The target is a HypC/HybG/HupF family hydrogenase formation chaperone from Bacillota.

Target sequence: MCLAICGEIKSLELPFARVNVNGIETQINIELVSELKIGDHVLIHAGFAIEKINNEYFDYLNKTFKKMLEEDDYYDK

Starting minibinder sequence: SLNLSREVLRYLLEFYRYERAGDEARAWEVIERALEEAARRGEIEAFRELMKELAGFPSYDEVIRAIEEMLA

Here is the predicted structure of the unmutated complex.
């Protein structure tokens, strides 16, 4: 187990963003990572985004912790 | 450790101690000071890199111990 969690950016209001973490929306500070956009995935630690992660890695993490990502079948691809 | 000053490391240590104690208000005050000091010293990237490394630790106890060792 590690302290980092991951989430998806839902809105940006610098220096903060709202992120979805397993269905729960929370606010984090994004000052440490540049060029974040809505829909980007991030590693979160201590209330900060610490790294942008790609969709493949995010899907892997969510498969490991939760199987609900398969519900996105509505998207082609 | 490499490019992060002892002053910023001391702020980080306080931050994690307050986080472990559940004192969110004081934790937030301290982390803001840590960021301001890191920015003043040109250490923002080092700060982010350390935070990323610490995020891989299993508990706040282990994080605190690691920072204490860096300051020893």
């Amino acid at each position: 187990m590690c302290l980092a969690i991951c989430g998806e950016i839902k809105s940006l209001e610098l220096p903060f963003a709202r992120v979805n973490v397993n269905g729960i929306e929370t606010q984090i500070n994004i000052e440490l990572v540049s060029e974040l956009k809505i829909g980007d995935h991030v590693l979160i630690h201590a209330g900060f985004a610490i790294e942008k992660i790609n969709n493949e890695y995010f899907d892997y993490l969510n498969k490991t912790f939760k199987k609900m990502l398969e519900e996105d079948d509505y998207y082609d691809k | 450790s490499l490019n992060l000053s002892r002053e910023v490391l001391r702020y980080l240590l306080e931050f994690y101690r307050y986080e472990r104690a559940g004192d969110e208000a004081r934790a937030w005050e301290v982390i803001e000071r840590a960021l301001e000091e890191a920015a003043r010293r040109g250490e923002i990237e080092a700060f982010r890199e350390l935070m990323k490394e610490l995020a891989g630790f299993p508990s706040y106890d282990e994080v605190i111990r690691a920072i204490e060792e860096m300051l020893a």

All structures and binding effects described here are computed predictions, not laboratory measurements.

## Trial 1: R48W

The predicted verdict on R48W, in binder helix 3, is reduced binding compared with the reference, meaning the best design so far, here the starting sequence. The arginine lies against target L32 and hydrogen bonds to the backbone of target I50. Tryptophan keeps both interactions and adds packing against target V33 and I50. However, binder K52 loses its salt bridge and packing with target E51, and binder A55 stops packing against target A4. Those losses may outweigh the extra hydrophobic contact, and R48 stays.

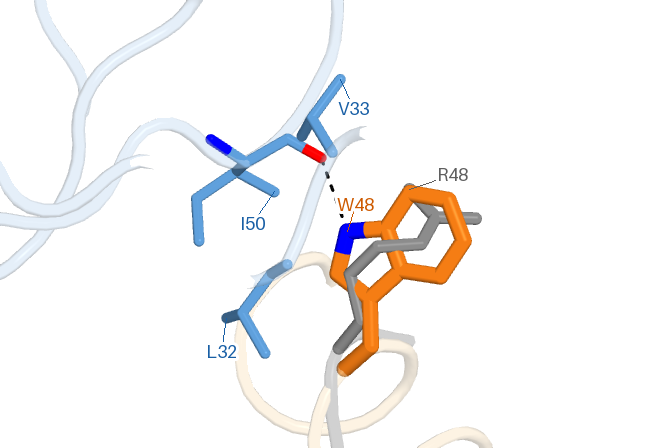
R48W beside target L32, V33 and I50, with the old side chain in gray, the new one in orange and target residues in blue. Throughout, dashed lines are the polar contacts of just the one model drawn; the description keeps to bonds found in a majority of the models.

## Trial 2: M51W

If the binder undergoes M51W in helix 3, the complex is expected to form less readily. Methionine rests on target H45 and F48, while tryptophan also reaches target L32, A46 and I50. Around it, binder W28 shifts from target F16 to F48, and binder F47 and A55 lose their packing against target L32 and A4, respectively. The rigid indole probably unsettles a region that flexible methionine already fits.

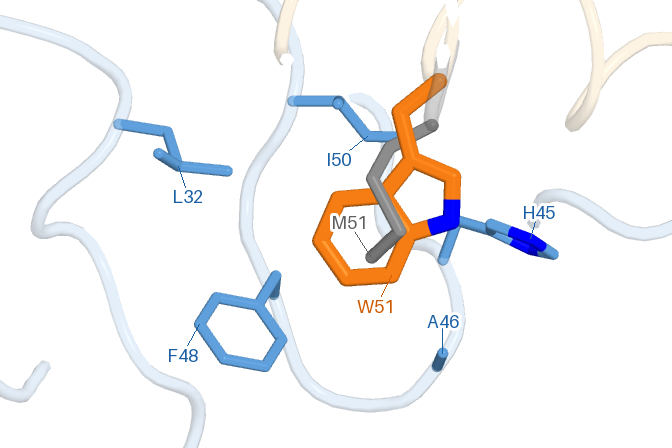
M51W with target L32, H45, A46, F48 and I50.

## Trial 3: Y16F

Were the binder to take on Y16F in helix 1, the predicted result would be a large loss of binding. The tyrosine both packs against target H45 and hydrogen bonds to it. With phenylalanine, the binder can no longer be placed reliably on the target. Since only the hydroxyl has been removed, that hydrogen bond looks like an anchor of the interface.

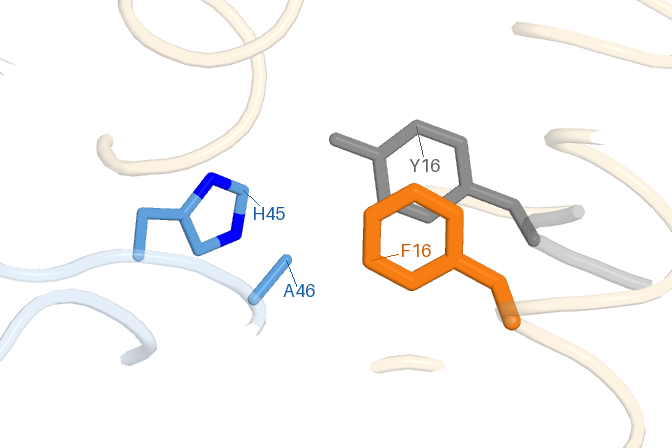
Y16F next to target H45 and A46.

## Trial 4: A55L

By the model's reckoning, the helix 3 variant A55L is a weaker binder than the reference. Alanine sits against target A4 and H45, close enough for its backbone to hydrogen bond with the backbone of target L3 and A4. The leucine variant has no dependable bound structure, but a plausible reading is that the larger side chain obstructs this close approach.

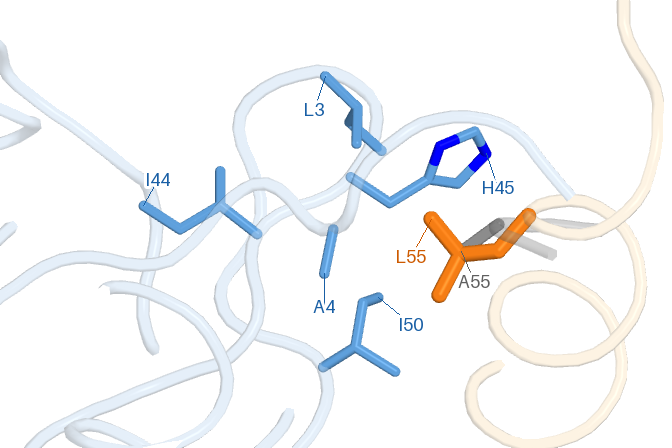
A55L among target L3, A4, I44, H45 and I50.

## Trial 5: F57W

Relative to the reference, F57W, in the loop after binder helix 3, is predicted to disfavor complex formation. The phenylalanine contributes through its main chain, which hydrogen bonds to the backbone of target L3. Tryptophan loses that bond and only grazes target C2, perhaps because the loop shifts to accommodate the larger ring.

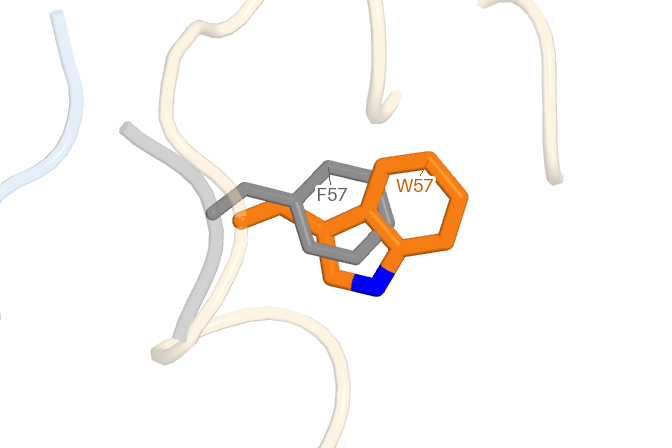
F57W, with no target residue near enough to draw.

## Trial 6: F57M

For F57M, at the same loop position, predicted binding moves in neither direction. Methionine preserves the main-chain hydrogen bond to target L3, which suggests that an aromatic ring is unnecessary here. With nothing gained, the reference keeps F57.

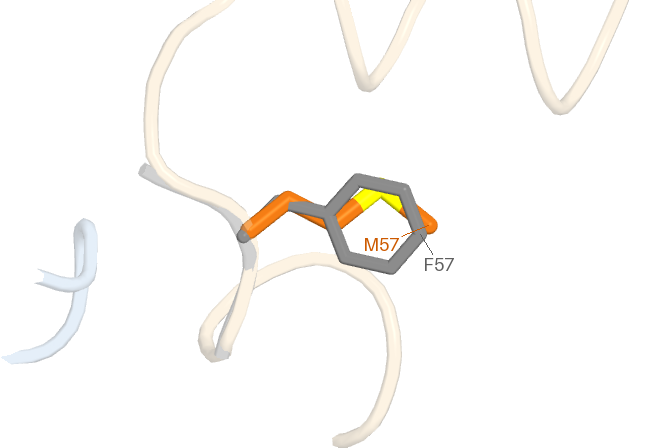
F57M, with no target residue within drawing distance.

## Trial 7: Y16T

The computed verdict on Y16T in helix 1 is sharply reduced binding. Tyrosine's hydrogen bond and packing with target H45 give way to a complex with no convincing arrangement. Threonine has a hydroxyl, but probably holds it too close to the helix to reach the histidine. Taken with Y16F, this argues that the site needs both the hydroxyl and the ring that positions it.

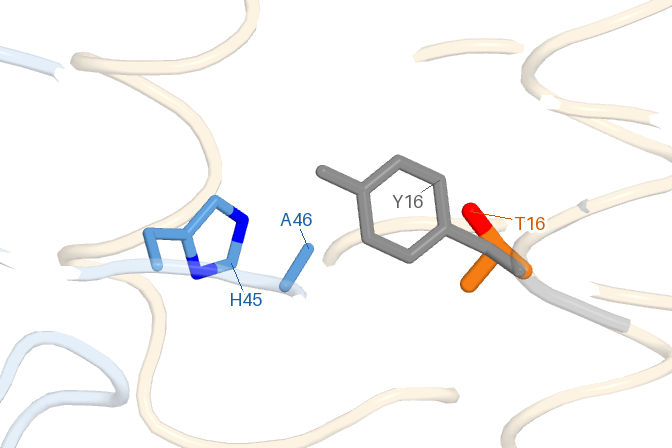
Y16T laid onto the earlier design's pose, with target H45 and A46.

## Trial 8: A55Q

With A55Q in helix 3, the complex is predicted to form less readily. Where alanine allows backbone hydrogen bonds to target L3 and A4, glutamine leaves the binder's placement uncertain. A polar side chain thus fares like the nonpolar leucine, pointing to size as the likely problem.

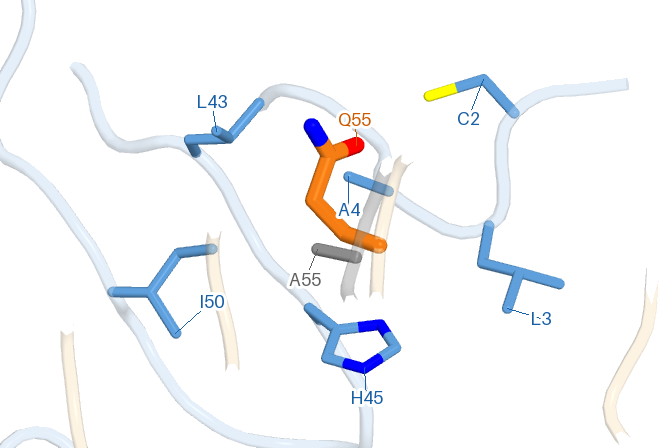
A55Q among target C2, L3, A4, L43, H45 and I50.

## Trial 9: E19W

Were the binder to take on E19W in helix 1, the expected result would be an improvement in binding. Glutamate makes no persistent contact with the target, whereas tryptophan lies against the target loop at A46 and G47. Such small residues leave a surface that a flat ring can approach closely.

Binder W28 also leaves target F16 for N29, G47 and F48. The new packing around this loop apparently more than repays the packing lost between binder K52 and target E51, and between binder A55 and target A4. E19W is carried forward in the new reference.

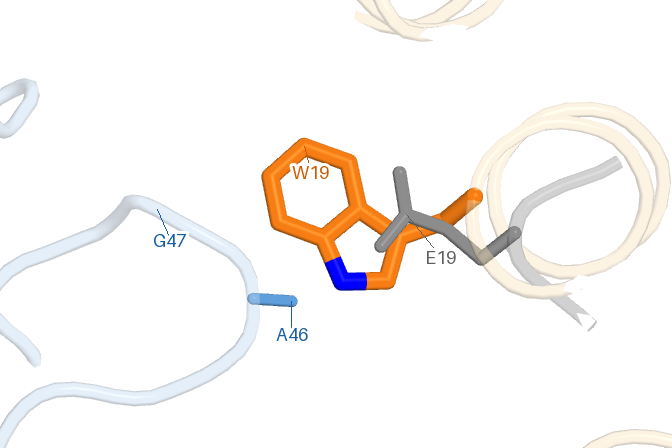
E19W beside target A46 and G47.

## Trial 10: F15I

The model rates F15I, in helix 1, as a much weaker binder than the reference. Phenylalanine rests against target A46, while isoleucine finds no consistent partner. Binder Y16 and W19 gain contacts with target A46, but binder W28 trades target F48 for I28, and binder F57 loses its bond to target L3. The shorter, branched side chain seems unable to fill the ring's place, and the rearrangement does not compensate.

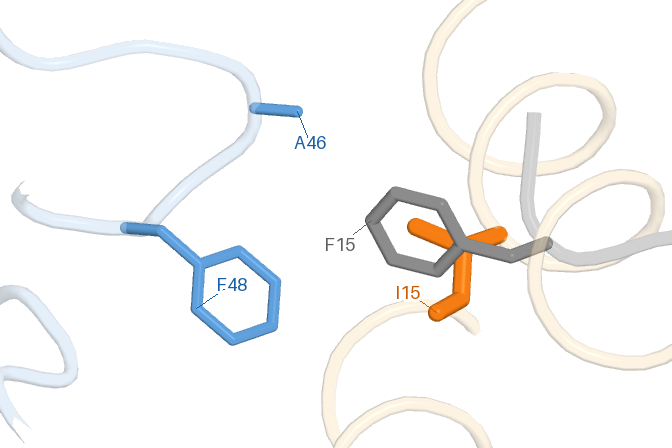
F15I with target A46 and F48.

## Trial 11: W28F

Relative to the reference, W28F in helix 2 seems to leave modelled complex formation about the same. Tryptophan touches target N29, G47 and F48, and phenylalanine holds none of these steadily. The contacts do not explain why this costs so little. The reference retains W28.

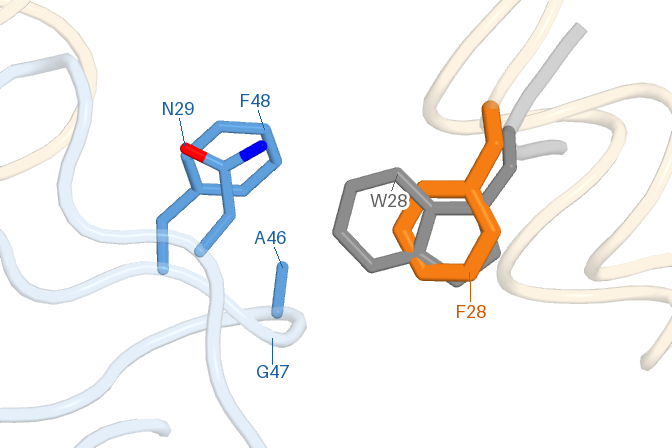
W28F near target N29, A46, G47 and F48.

## Trial 12: F15E

For F15E in helix 1, the direction of predicted binding is steeply downward. The ring that covers target A46 is gone, and no trustworthy docking emerges. Burying a carboxylate against this nonpolar patch would mean stripping away its water for little return, which probably adds to the cost of losing the ring.

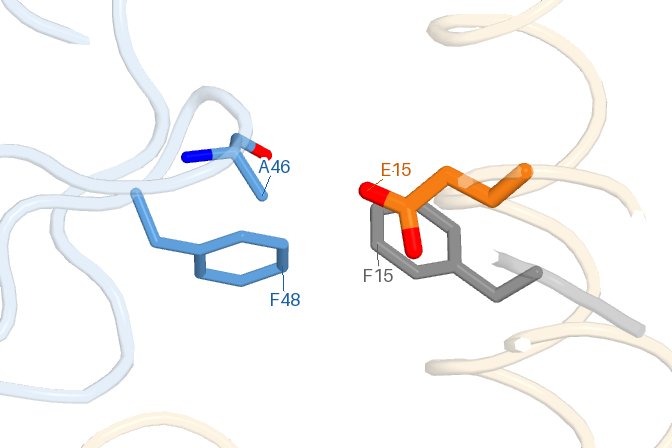
F15E beside target A46 and F48.

## Trial 13: F57I

The predicted verdict on the loop mutation F57I is reduced binding. The main-chain hydrogen bond to target L3 disappears, leaving only glancing contact with target M1, C2 and L3. Isoleucine branches next to the backbone and may restrict the loop's shape. As with tryptophan, the decline accompanies loss of the bond, though that does not establish the cause.

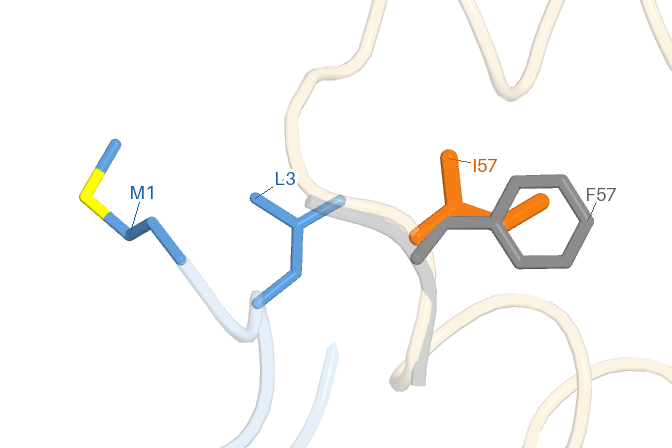
F57I with target M1 and L3.

## Trial 14: F15D

If the binder undergoes F15D in helix 1, the complex is expected to form far less readily. Aspartate is short and charged, a poor substitute for a ring against target A46, and the variant has no well-defined binding mode. Isoleucine, glutamate and aspartate all do badly here, so the position appears to need phenylalanine's shape as well as its hydrophobicity.

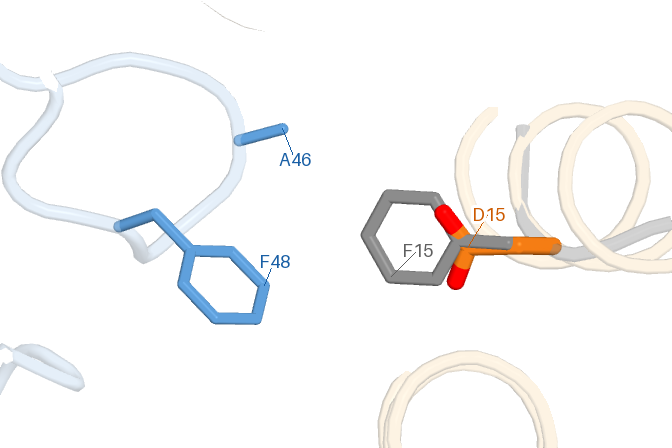
F15D laid onto the earlier design's pose, with target A46 and F48.

## Trial 15: A34G

Introducing A34G into helix 2 would, in the model, improve binding. Neither alanine nor glycine makes lasting contact with the target, and the only change at the interface is that binder F57 loses its backbone bond to target L3. The contacts offer no explanation for the gain. A34G joins E19W in the reference.

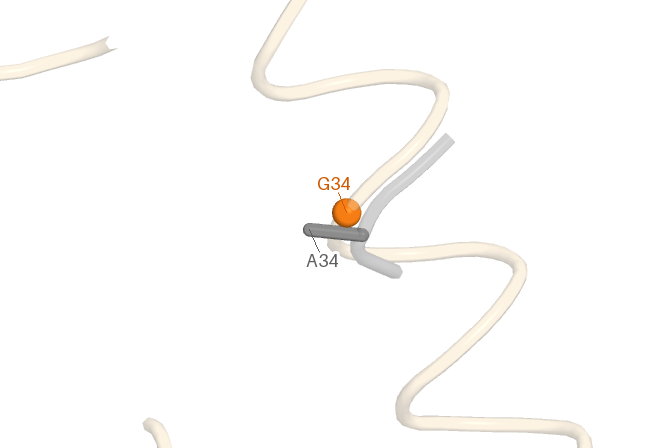
A34G, with no target residue close enough to show.

## Trial 16: F57G

By the model's reckoning, the loop variant F57G is about as good a binder as the reference. Phenylalanine now only brushes target C2 and L3, and glycine similarly skims target M1, C2 and L3. With the backbone bond already absent, there may be little left to lose by removing the side chain. The mutation is not kept.

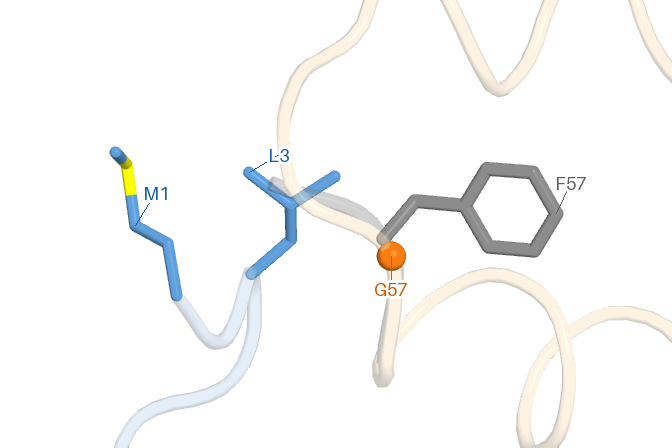
F57G near target M1 and L3.

## Trial 17: F57Y

Relative to the reference, F57Y in the same loop is predicted to leave complex formation essentially unaffected. Like phenylalanine, tyrosine makes only faint contact with target C2 and L3, now extending to M1. Its hydroxyl gains no hydrogen bond to the target, consistent with a side chain at the margin of the interface. Binder F57 stays.

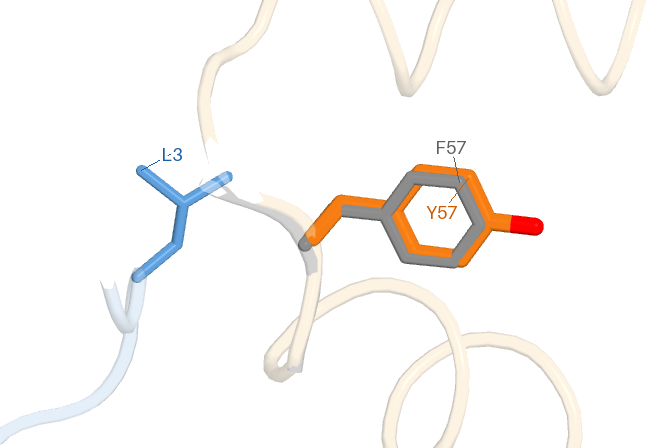
F57Y beside target L3.

## Trial 18: A55G

For A55G in helix 3, predicted binding holds roughly level. Glycine gives up alanine's packing against target H45, but keeps the backbone bond to target L3 and adds one to A4. Binder K52 regains packing with target E51, and binder F57 its bond to target L3. These changes may offset one another, and tolerance of glycine fits the idea that this position needs to be small. The reference keeps alanine.

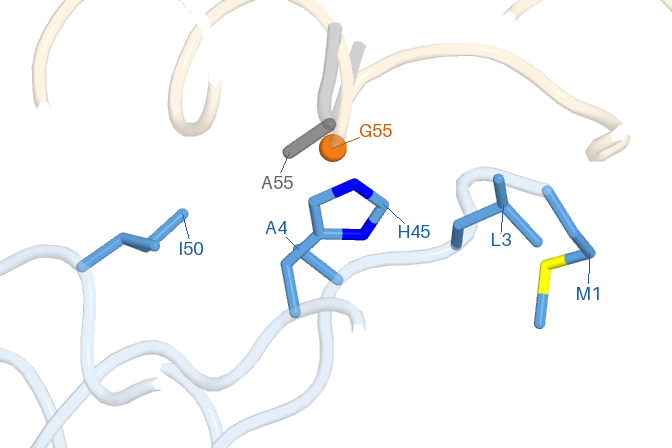
A55G among target M1, L3, A4, H45 and I50.

## Trial 19: F47L

The computed verdict on F47L in helix 3 is improved binding. Leucine packs against target L32 just as phenylalanine does, but binder I44 now joins it there, and binder K52 packs against target E51. The smaller side chain may let the helix settle more snugly along the target. F47L is carried forward.

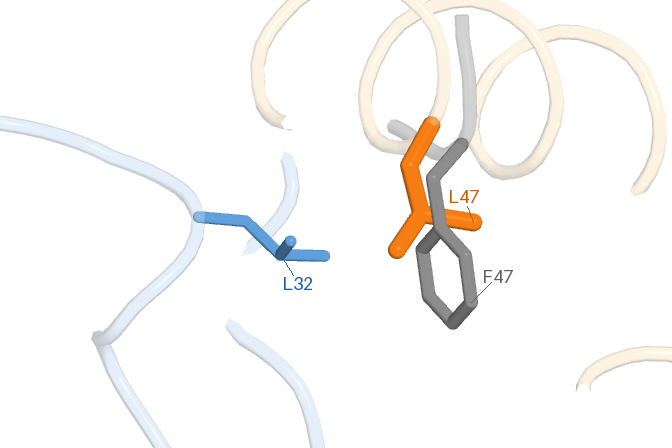
F47L next to target L32.

## The final design

The best design of the series combines E19W, A34G and F47L. It is predicted to bind far better than the starting sequence, and its interface is modelled with confidence.

Final sequence: SLNLSREVLRYLLEFYRYWRAGDEARAWEVIERGLEEAARRGEIEALRELMKELAGFPSYDEVIRAIEEMLA

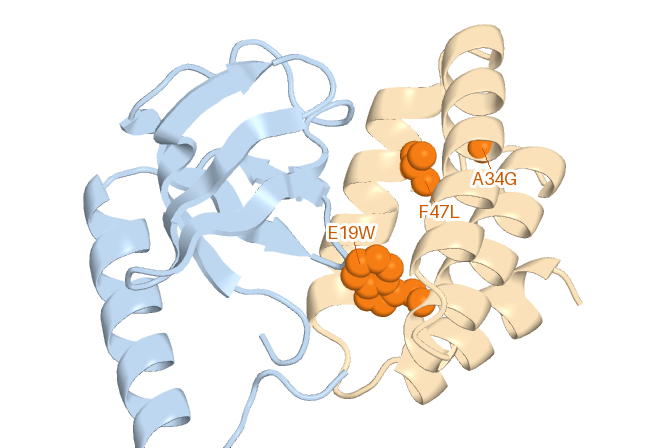
The whole final complex, with the target in pale blue, the binder in pale orange and the side chains that differ from the start as orange spheres.

## What this target wants from a binder

The predictions favor aromatic residues on binder helix 1, facing the target stretch from H45 to F48. Binder F15 covers target A46 and F48, Y16 offers a ring and a hydrogen bond to target H45, and W19 lies over target A46 and G47. Positions 15 and 16 are the least forgiving, since every replacement tried causes a large predicted loss. On helix 2, binder I31 and L35 supply aliphatic packing against target F48, although neither is varied, and position 28 accepts tryptophan or phenylalanine.

Along binder helix 3, the predictions favor fit over bulk: leucine at 47 against target L32, arginine at 48 bonding to the backbone of target I50, and methionine at 51 against target H45 and F48. Binder K52, also unvaried, provides a salt bridge to target E51. Position 55 does best as alanine or glycine, which lets its backbone pair with target L3. The binder loop at 57 is more permissive, though nothing tried improves on phenylalanine.

The binder changes to avoid are isoleucine or an acidic residue at 15, loss of the hydroxyl or ring at 16, tryptophan at 48 or 51, a large side chain at 55, and tryptophan or isoleucine at 57. In these models, a larger side chain helps at 19, where it reaches the target for the first time, but hurts at 48, 51 and 55, where the existing residue is already well seated.